Engineer: A phenylalanine flanked by acidic residues marks this site on a cold shock protein from Rubellimicrobium. The binder is a helical minibinder of 74 residues.

The target sequence is: MAQKVVCYVIESLDNGPAFAVRQDNDQQVYIPKAQAEELNLVEFDEVEAIIVANTIQPDKTPWFAIKTRRLAGAT

The starting binder is: QSAAERRLERLARRRAPAVSVDAAFELFHAYREWLRTRSSSAKRRFRRIFRRLLRRYTFRAFRKFLRVVRAVLQ

Here is the predicted structure of the unmutated complex.
């Protein structure tokens, strides 16, 4: 059950994953390290993510991003 | 000062009154500097400011504030 959502990053770890929140609610999305590093994510970046339910630590972060792309920021 | 700053102040006061206008300007300018330069120092400064504000306010208040800043940045 995959969904496409727009999120903004609220935490970016050095050499680690990023965490975002869905713009349609305040639920948290886990963005794996590989995606976060590839995109050079920083807090407040706006992304579009394909998310599925996170079965590992769902109480903290109910969603897991299987694919992420950066949306164009302000010019 | 600028049109964007005047709009930010106006929207922050209306839509996110729990968050100060000074905080709104600080985050807005730090993020724009990161976007302009993509430098490591600008990234670190922005991240420090963002984390500080995230700790200062309730998540609900901070989320409203982020929506205002994003709207102005467009």
């Amino acid at each position: 059950m995959a969904q496409k959502v727009v999120c903004y990053v609220i935490e970016s770890l050095d050499n680690g994953p990023a965490f975002a929140v869905r713009q349609d609610n305040d639920q948290q999305v886990y963005i794996p390290k590989a995606q976060a590093e590839e995109l050079n994510l920083v807090e407040f970046d706006e992304v579009e993510a394909i998310i599925v339910a996170n079965t590992i630590q769902p109480d903290k972060t109910p969603w897991f991003a299987i694919k992420t792309r950066r949306l164009a920021g302000a010019t | 000062q600028s049109a964007a700053e005047r709009r930010l102040e106006r929207l922050a006061r209306r839509r996110a009154p729990a968050v100060s206008v000074d905080a709104a300007f600080e985050l807005f300018h730090a993020y724009r500097e990161w976007l302009r330069t993509r430098s490591s120092s600008a990234k670190r400064r922005f991240r420090r400011i963002f984390r500080r504000l995230l700790r200062r306010y309730t998540f609900r208040a901070f989320r409203k504030f982020l929506r205002v800043v994003r709207a102005v940045l467009q």

How do they meet?

Analyst: Every structure and outcome here comes from computation, with nothing measured in the laboratory. That phenylalanine is target F44, between E43 and D45. Around it sit binder Y31 from helix 2, F46 and F50 from helix 3, and L66, V69, R70 and L73 from helix 4. Helix 3 also reaches target I10, S12 and E43, while helix 4 extends to target Y8, V21, Q23 and D26.

Engineer: With the start as the incumbent, what does Y31->F/L66->N/R67->T do?

Analyst: It is predicted to be damaging. In the incumbent, binder Y31 and L66 lie against target F44, L66 also meets target Y8, and binder R67 hydrogen-bonds to the backbone of target Q23. The variant cannot be placed reliably, so its contacts are unknown. A polar asparagine may be a poor substitute for leucine beside aromatic rings, but its effect is not isolated.

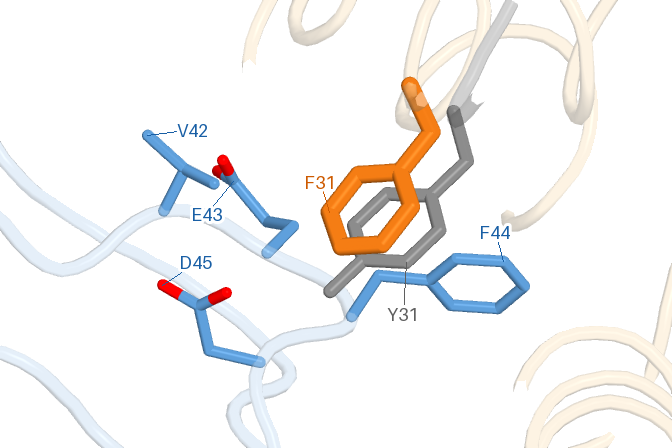
Y31->F beside target E43, F44 and D45, with the old side chain gray, the new one orange and target residues blue. These views use one predicted model apiece and draw its polar contacts as dashes; the discussion ignores those that don't recur across predictions.

Engineer: How about R47->K/R51->H/R70->S?

Analyst: This design is predicted to be strongly advantageous and becomes the incumbent. On helix 3, K47 keeps the salt bridge to target E43 and the bond to the backbone of target S12, gaining a further S12 hydrogen bond while losing target D14. Binder H51 swaps a salt bridge with E43 for a hydrogen bond and rests against target E11. On helix 4, S70 gives up arginine's bond to the target F44 backbone and bonds to target Y8. Shorter polar side chains may fit this surface better, though the credit is shared.

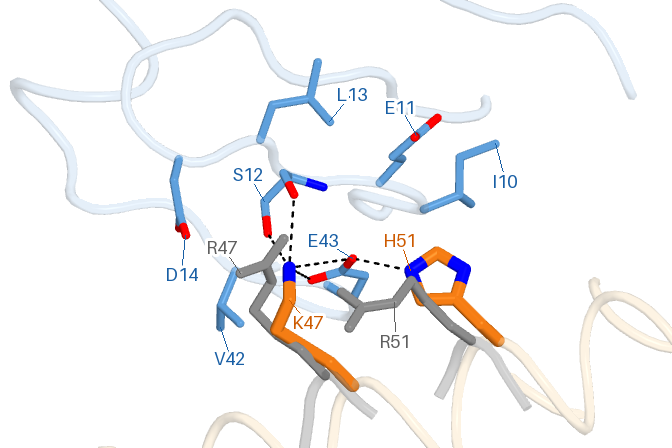
R47->K/R51->H near target E11, S12, D14 and E43.

Engineer: And F50->M/L66->F on that background?

Analyst: The pair is predicted to be severely damaging. Binder F50 on helix 3 spans target I10, E43 and F44, and binder L66 sits against target Y8 and F44. No dependable arrangement emerges for the variant. Losing a flat ring at one position or crowding the other could be responsible.

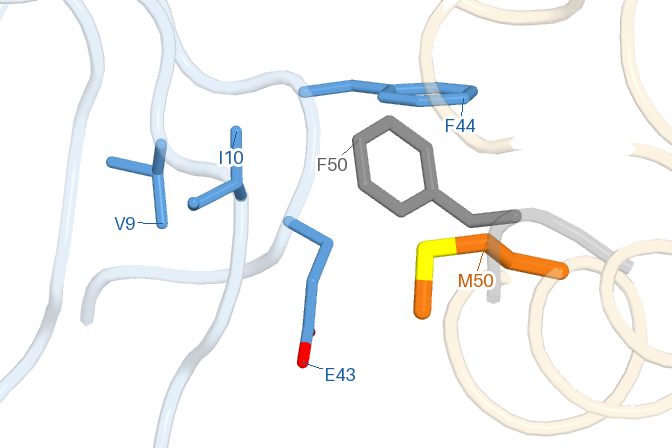
F50->M with target I10, E43 and F44.

Engineer: What happens with F50->Y/F59->H?

Analyst: That is predicted to be damaging. Binder Y50 gains a hydrogen bond to the backbone of target I10 but loses target F44. On helix 4, F59 covers target I10, V21 and D26, whereas histidine finds no lasting partner. Binder H51 also leaves target E11. New polar bonds, including one from binder K43 to target N40, apparently do not repay the lost hydrophobic contact.

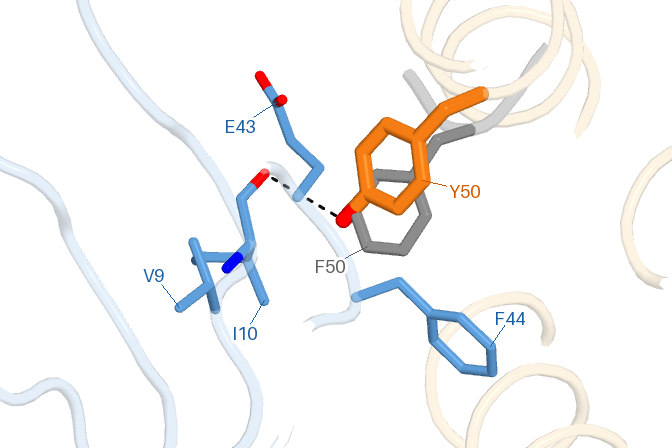
F50->Y beside target V9, I10, E43 and F44.

Engineer: What about Y31->R/L54->K?

Analyst: These mutations are predicted to be highly advantageous, and both join the incumbent. Binder Y31 lies against target F44 and hydrogen-bonds to target D45. Arginine keeps the ring contact, forms a salt bridge with D45 and bonds to the target backbone at E43 and F44. Its long stem and positive, hydrogen-donating tip seem well suited to a ring surrounded by oxygens. On helix 3, L54 only grazes target I10, while K54 bonds to its backbone, so either mutation may contribute.

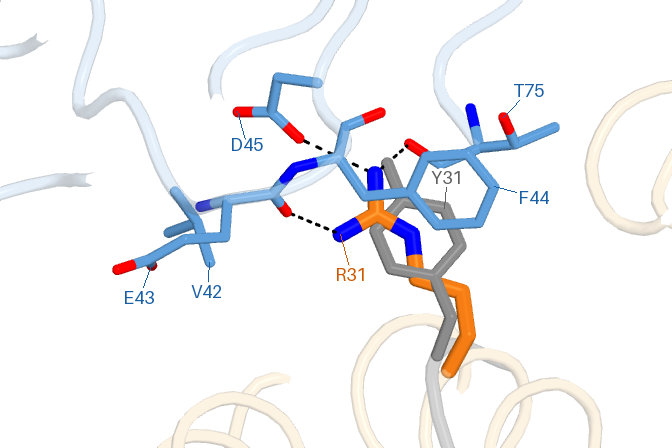
Y31->R among target E43, F44 and D45.

Engineer: How does R31->W/Q74->L fare?

Analyst: It is predicted to be very damaging, and the model cannot settle on a complex. Tryptophan cannot reproduce the salt bridge from binder R31 to target D45 and has less capacity for backbone bonds. Binder Q74, at the chain's end, only brushes target E46, so I suspect position 31 more.

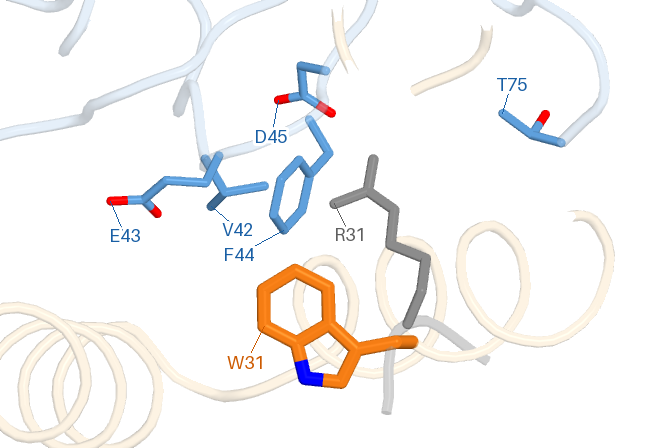
R31->W with target E43, F44 and D45.

Engineer: What is the result for H51->F/V69->T?

Analyst: This one is predicted to be heavily damaging. Phenylalanine cannot make the hydrogen bond from binder H51 to target E43, and threonine puts a hydroxyl where V69 on helix 4 meets target F44. Both are plausible costs, but the variant's placement is too uncertain to tell.

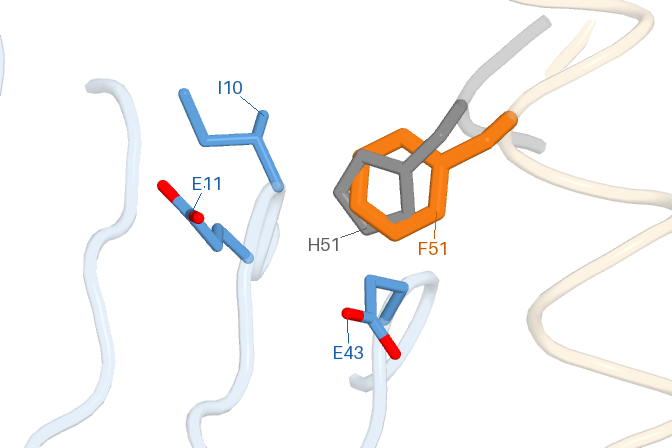
H51->F near target I10, E11 and E43.

Engineer: And R31->F/S70->R?

Analyst: Together they are predicted to be severely damaging. Phenylalanine has no way to keep binder R31's polar bonds to target E43, F44 and D45. Arginine also adds bulk where binder S70 fits against target Y8 and F44. With no trustworthy complex, those explanations remain inferences.

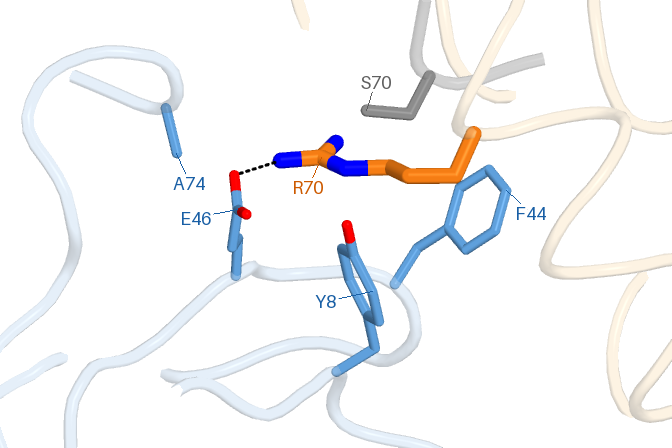
S70->R beside target Y8, F44 and E46.

Engineer: What does R31->Y/S70->R give?

Analyst: Restoring these starting residues is predicted to be strongly damaging. Binder Y31 touches target F44 and hydrogen-bonds to target D45, but the salt bridge and backbone bonds of R31 disappear. Binder R70 regains its own bond to the F44 backbone, which seems insufficient compensation. Binder R38 also approaches the target's R70, a possible repulsion.

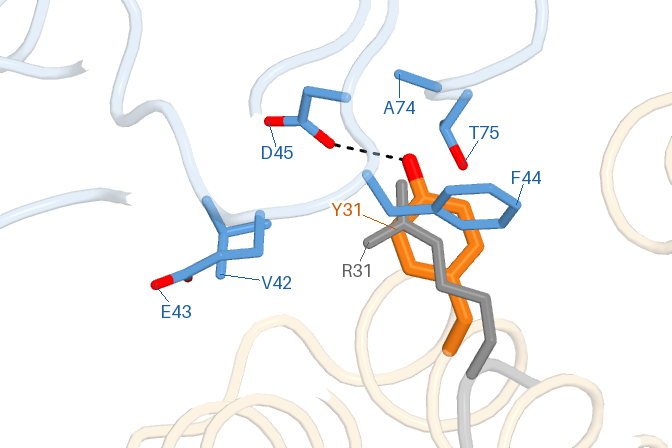
R31->Y alongside target E43, F44 and D45.

Engineer: How does L35->N/F59->V/L73->S compare?

Analyst: It is predicted to be damaging. On helix 2, N35 loses leucine's contact with target T75. On helix 4, V59 keeps target D26 but no longer reaches target V21, and S73 drops contacts that are already faint. Binder R31 also loses its bridge to target D45 and its bond to the E43 backbone, so trimming the edges may unsettle the centre.

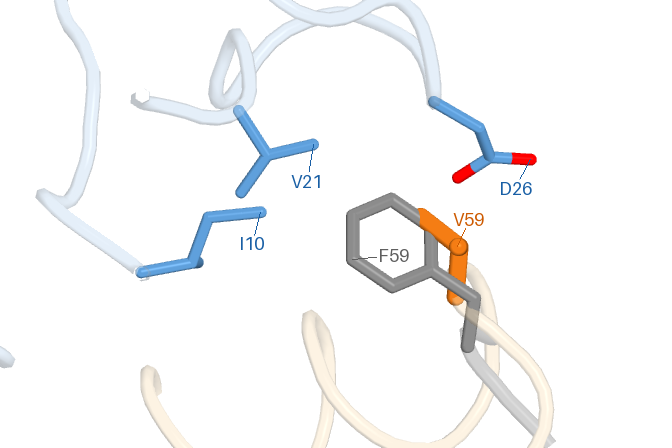
F59->V with target I10, V21 and D26.

Engineer: What comes of R31->M/F46->H?

Analyst: The design is predicted to be damaging. Binder M31 still lies against target F44 but makes none of arginine's polar bonds, suggesting that a long stem is not enough. On helix 3, H46 keeps F44 and bonds to the target E43 backbone, but loses phenylalanine's contact with target V42. The two effects cannot be separated.

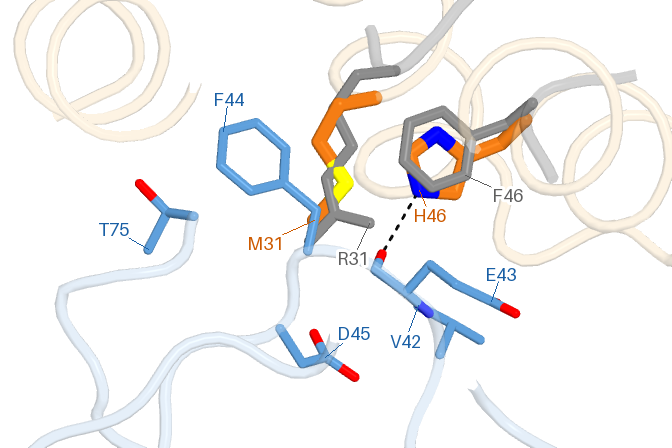
R31->M/F46->H around target V42, E43, F44 and D45.

Engineer: And L35->R/K47->I/V69->I?

Analyst: That combination is predicted to be very damaging. Binder I47 loses all of lysine's links to target S12 and E43, and binder R35 lets go of target T75. Binder I69 meets target F44 as valine does, yet R31's bonds to the target backbone vanish. Removing a positive charge beside E43 is probably part of the cost.

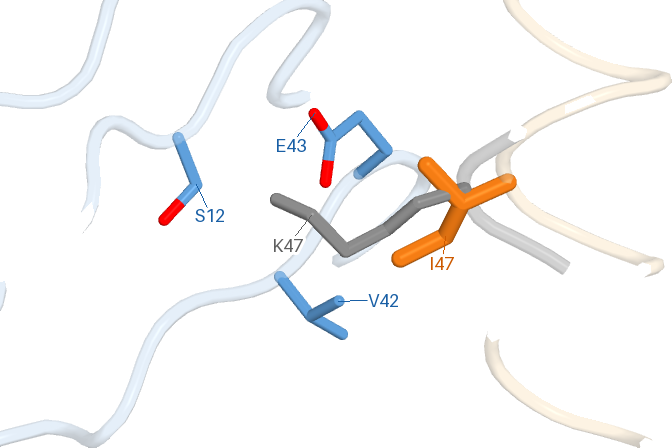
K47->I near target S12, V42 and E43.

Engineer: What about W34->Y/R67->T?

Analyst: It is predicted to be advantageous, and both mutations carry forward into the incumbent. On helix 2, Y34 rests on target V42 just as tryptophan does. On helix 4, T67 gives up the bond to the target Q23 backbone and only skims target Y8. Meanwhile binder R63 gains contact with Y8 and binder S70 bonds to target E46, so helix 4 may settle more favorably. However, binder K47 loses a bond to target S12 and binder R38 nears target R70, so the contacts do not fully explain the gain.

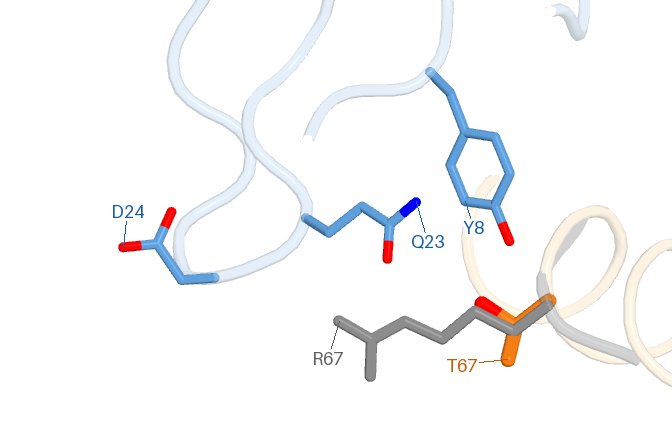
R67->T beside target Y8, Q23 and D24.

Engineer: How does K47->T/K54->W turn out?

Analyst: These mutations are predicted to be severely damaging. Binder T47 still touches target E43, but lacks lysine's salt bridge and its bond to the target S12 backbone. Binder W54 makes fuller contact with target I10, which K54 only grazes in this incumbent. That added packing apparently cannot replace reach and charge at position 47.

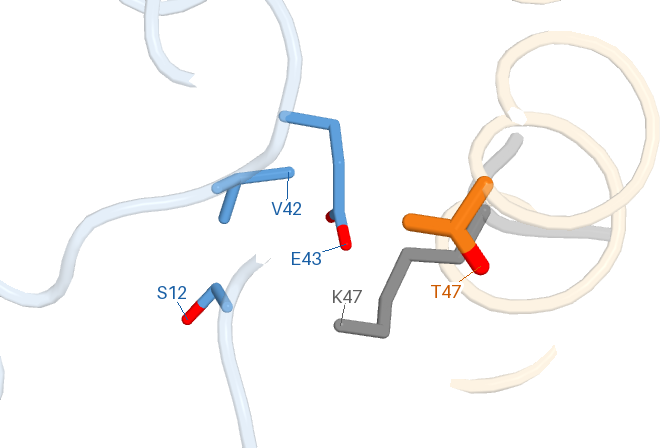
K47->T with target S12, V42 and E43.

Engineer: What does R31->E/F50->I do?

Analyst: It is predicted to be highly damaging, with no reliable binding geometry. Glutamate puts a negative charge where binder R31 pairs with target D45 and backbone oxygens, which should repel. Isoleucine also removes the binder ring spanning target I10, E43 and F44, and either change could matter.

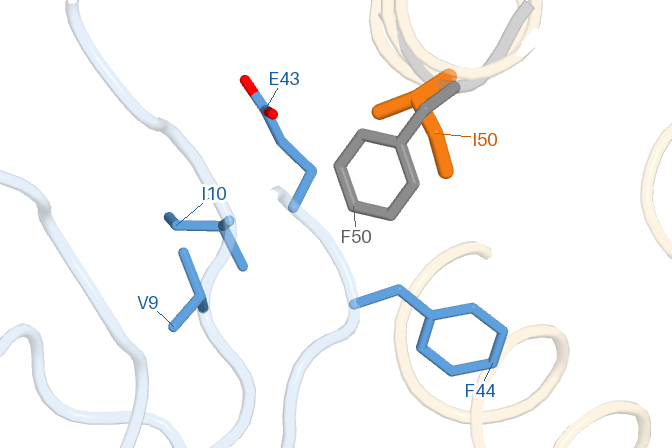
F50->I laid onto the earlier design's pose, near target I10, E43 and F44.

Engineer: And F46->L/L73->V?

Analyst: The pair is predicted to be damaging. Binder F46 covers target V42, E43 and F44, while leucine reaches only V42. Binder V73 loses a marginal touch on F44. Binder R31 switches its salt bridge from target D45 to E46 and loses the E43 backbone, and binder S70 no longer bonds to E46. The ring at 46 may help hold these polar groups in register.

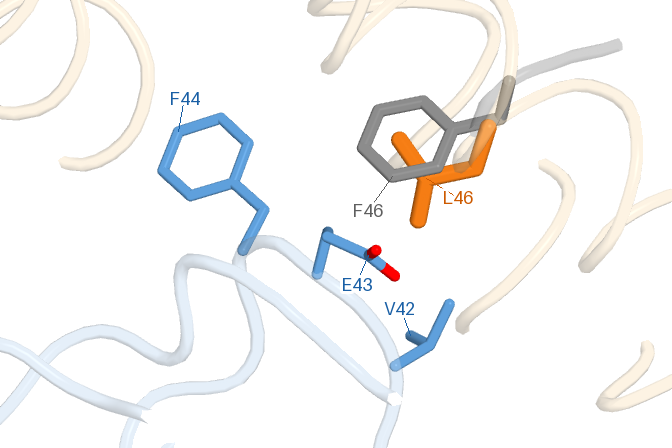
F46->L beside target V42, E43 and F44.

Engineer: What about K54->I/R63->V/V69->F?

Analyst: This design is predicted to be strongly damaging. On helix 4, R63 forms a salt bridge with target D26 and bonds to the target Q23 backbone, whereas valine keeps only the contact with target Y8. Binder F69 loses valine's contact with target F44, perhaps because it is too bulky, and binder F46 loses F44 too. Closer contact between binder I54 and target I10, and a new bridge from binder R60 to D26, do not appear to compensate.

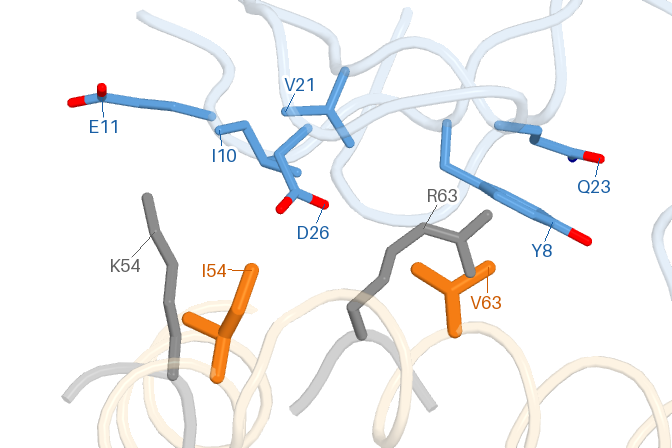
K54->I/R63->V with target Y8, I10, Q23 and D26.

Engineer: Which design is best overall?

Analyst: The incumbent carrying Y31->R/W34->Y/R47->K/R51->H/L54->K/R67->T/R70->S. Relative to the start, that set is predicted to be strongly advantageous, and its interface is modelled with confidence.

Its sequence is: QSAAERRLERLARRRAPAVSVDAAFELFHARREYLRTRSSSAKRRFKRIFHRLKRRYTFRAFRKFLTVVSAVLQ

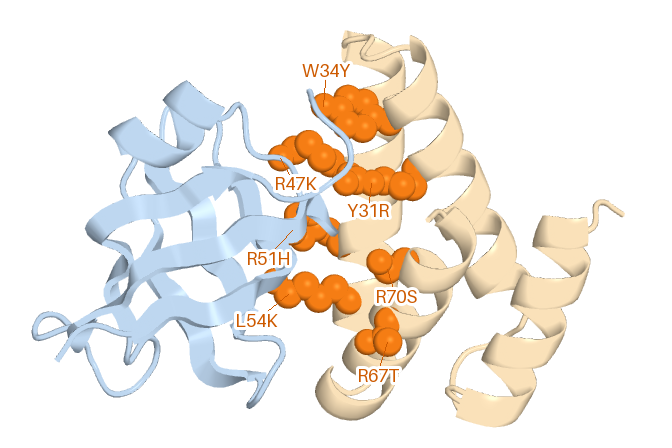
The whole final complex, with the target pale blue, the binder pale orange and side chains that differ from the start as orange spheres.

Engineer: So what does this target want from a binder?

Analyst: The predictions favor a hydrophobic cradle for target F44, built from phenylalanines at binder 46 and 50 and the aliphatic L66 and V69. At the edges, binder F59 covers target V21 and binder Y34 covers target V42.

Around that core, they favor side chains that pair with the target's acids and backbone oxygens. Binder R31 serves target D45 and the backbone of E43 and F44, binder K47 and H51 serve target E43, and binder R63 serves target D26 and Q23. Small polar residues suit binder 67 and 70.

They disfavor neutral or acidic replacements for binder R31, short uncharged residues at 47 or 63, replacing the phenylalanines at 46, 50 or 59, and polar or aromatic residues at 66 and 69. Because the mutations come in groups, each preference for a single position remains an inference.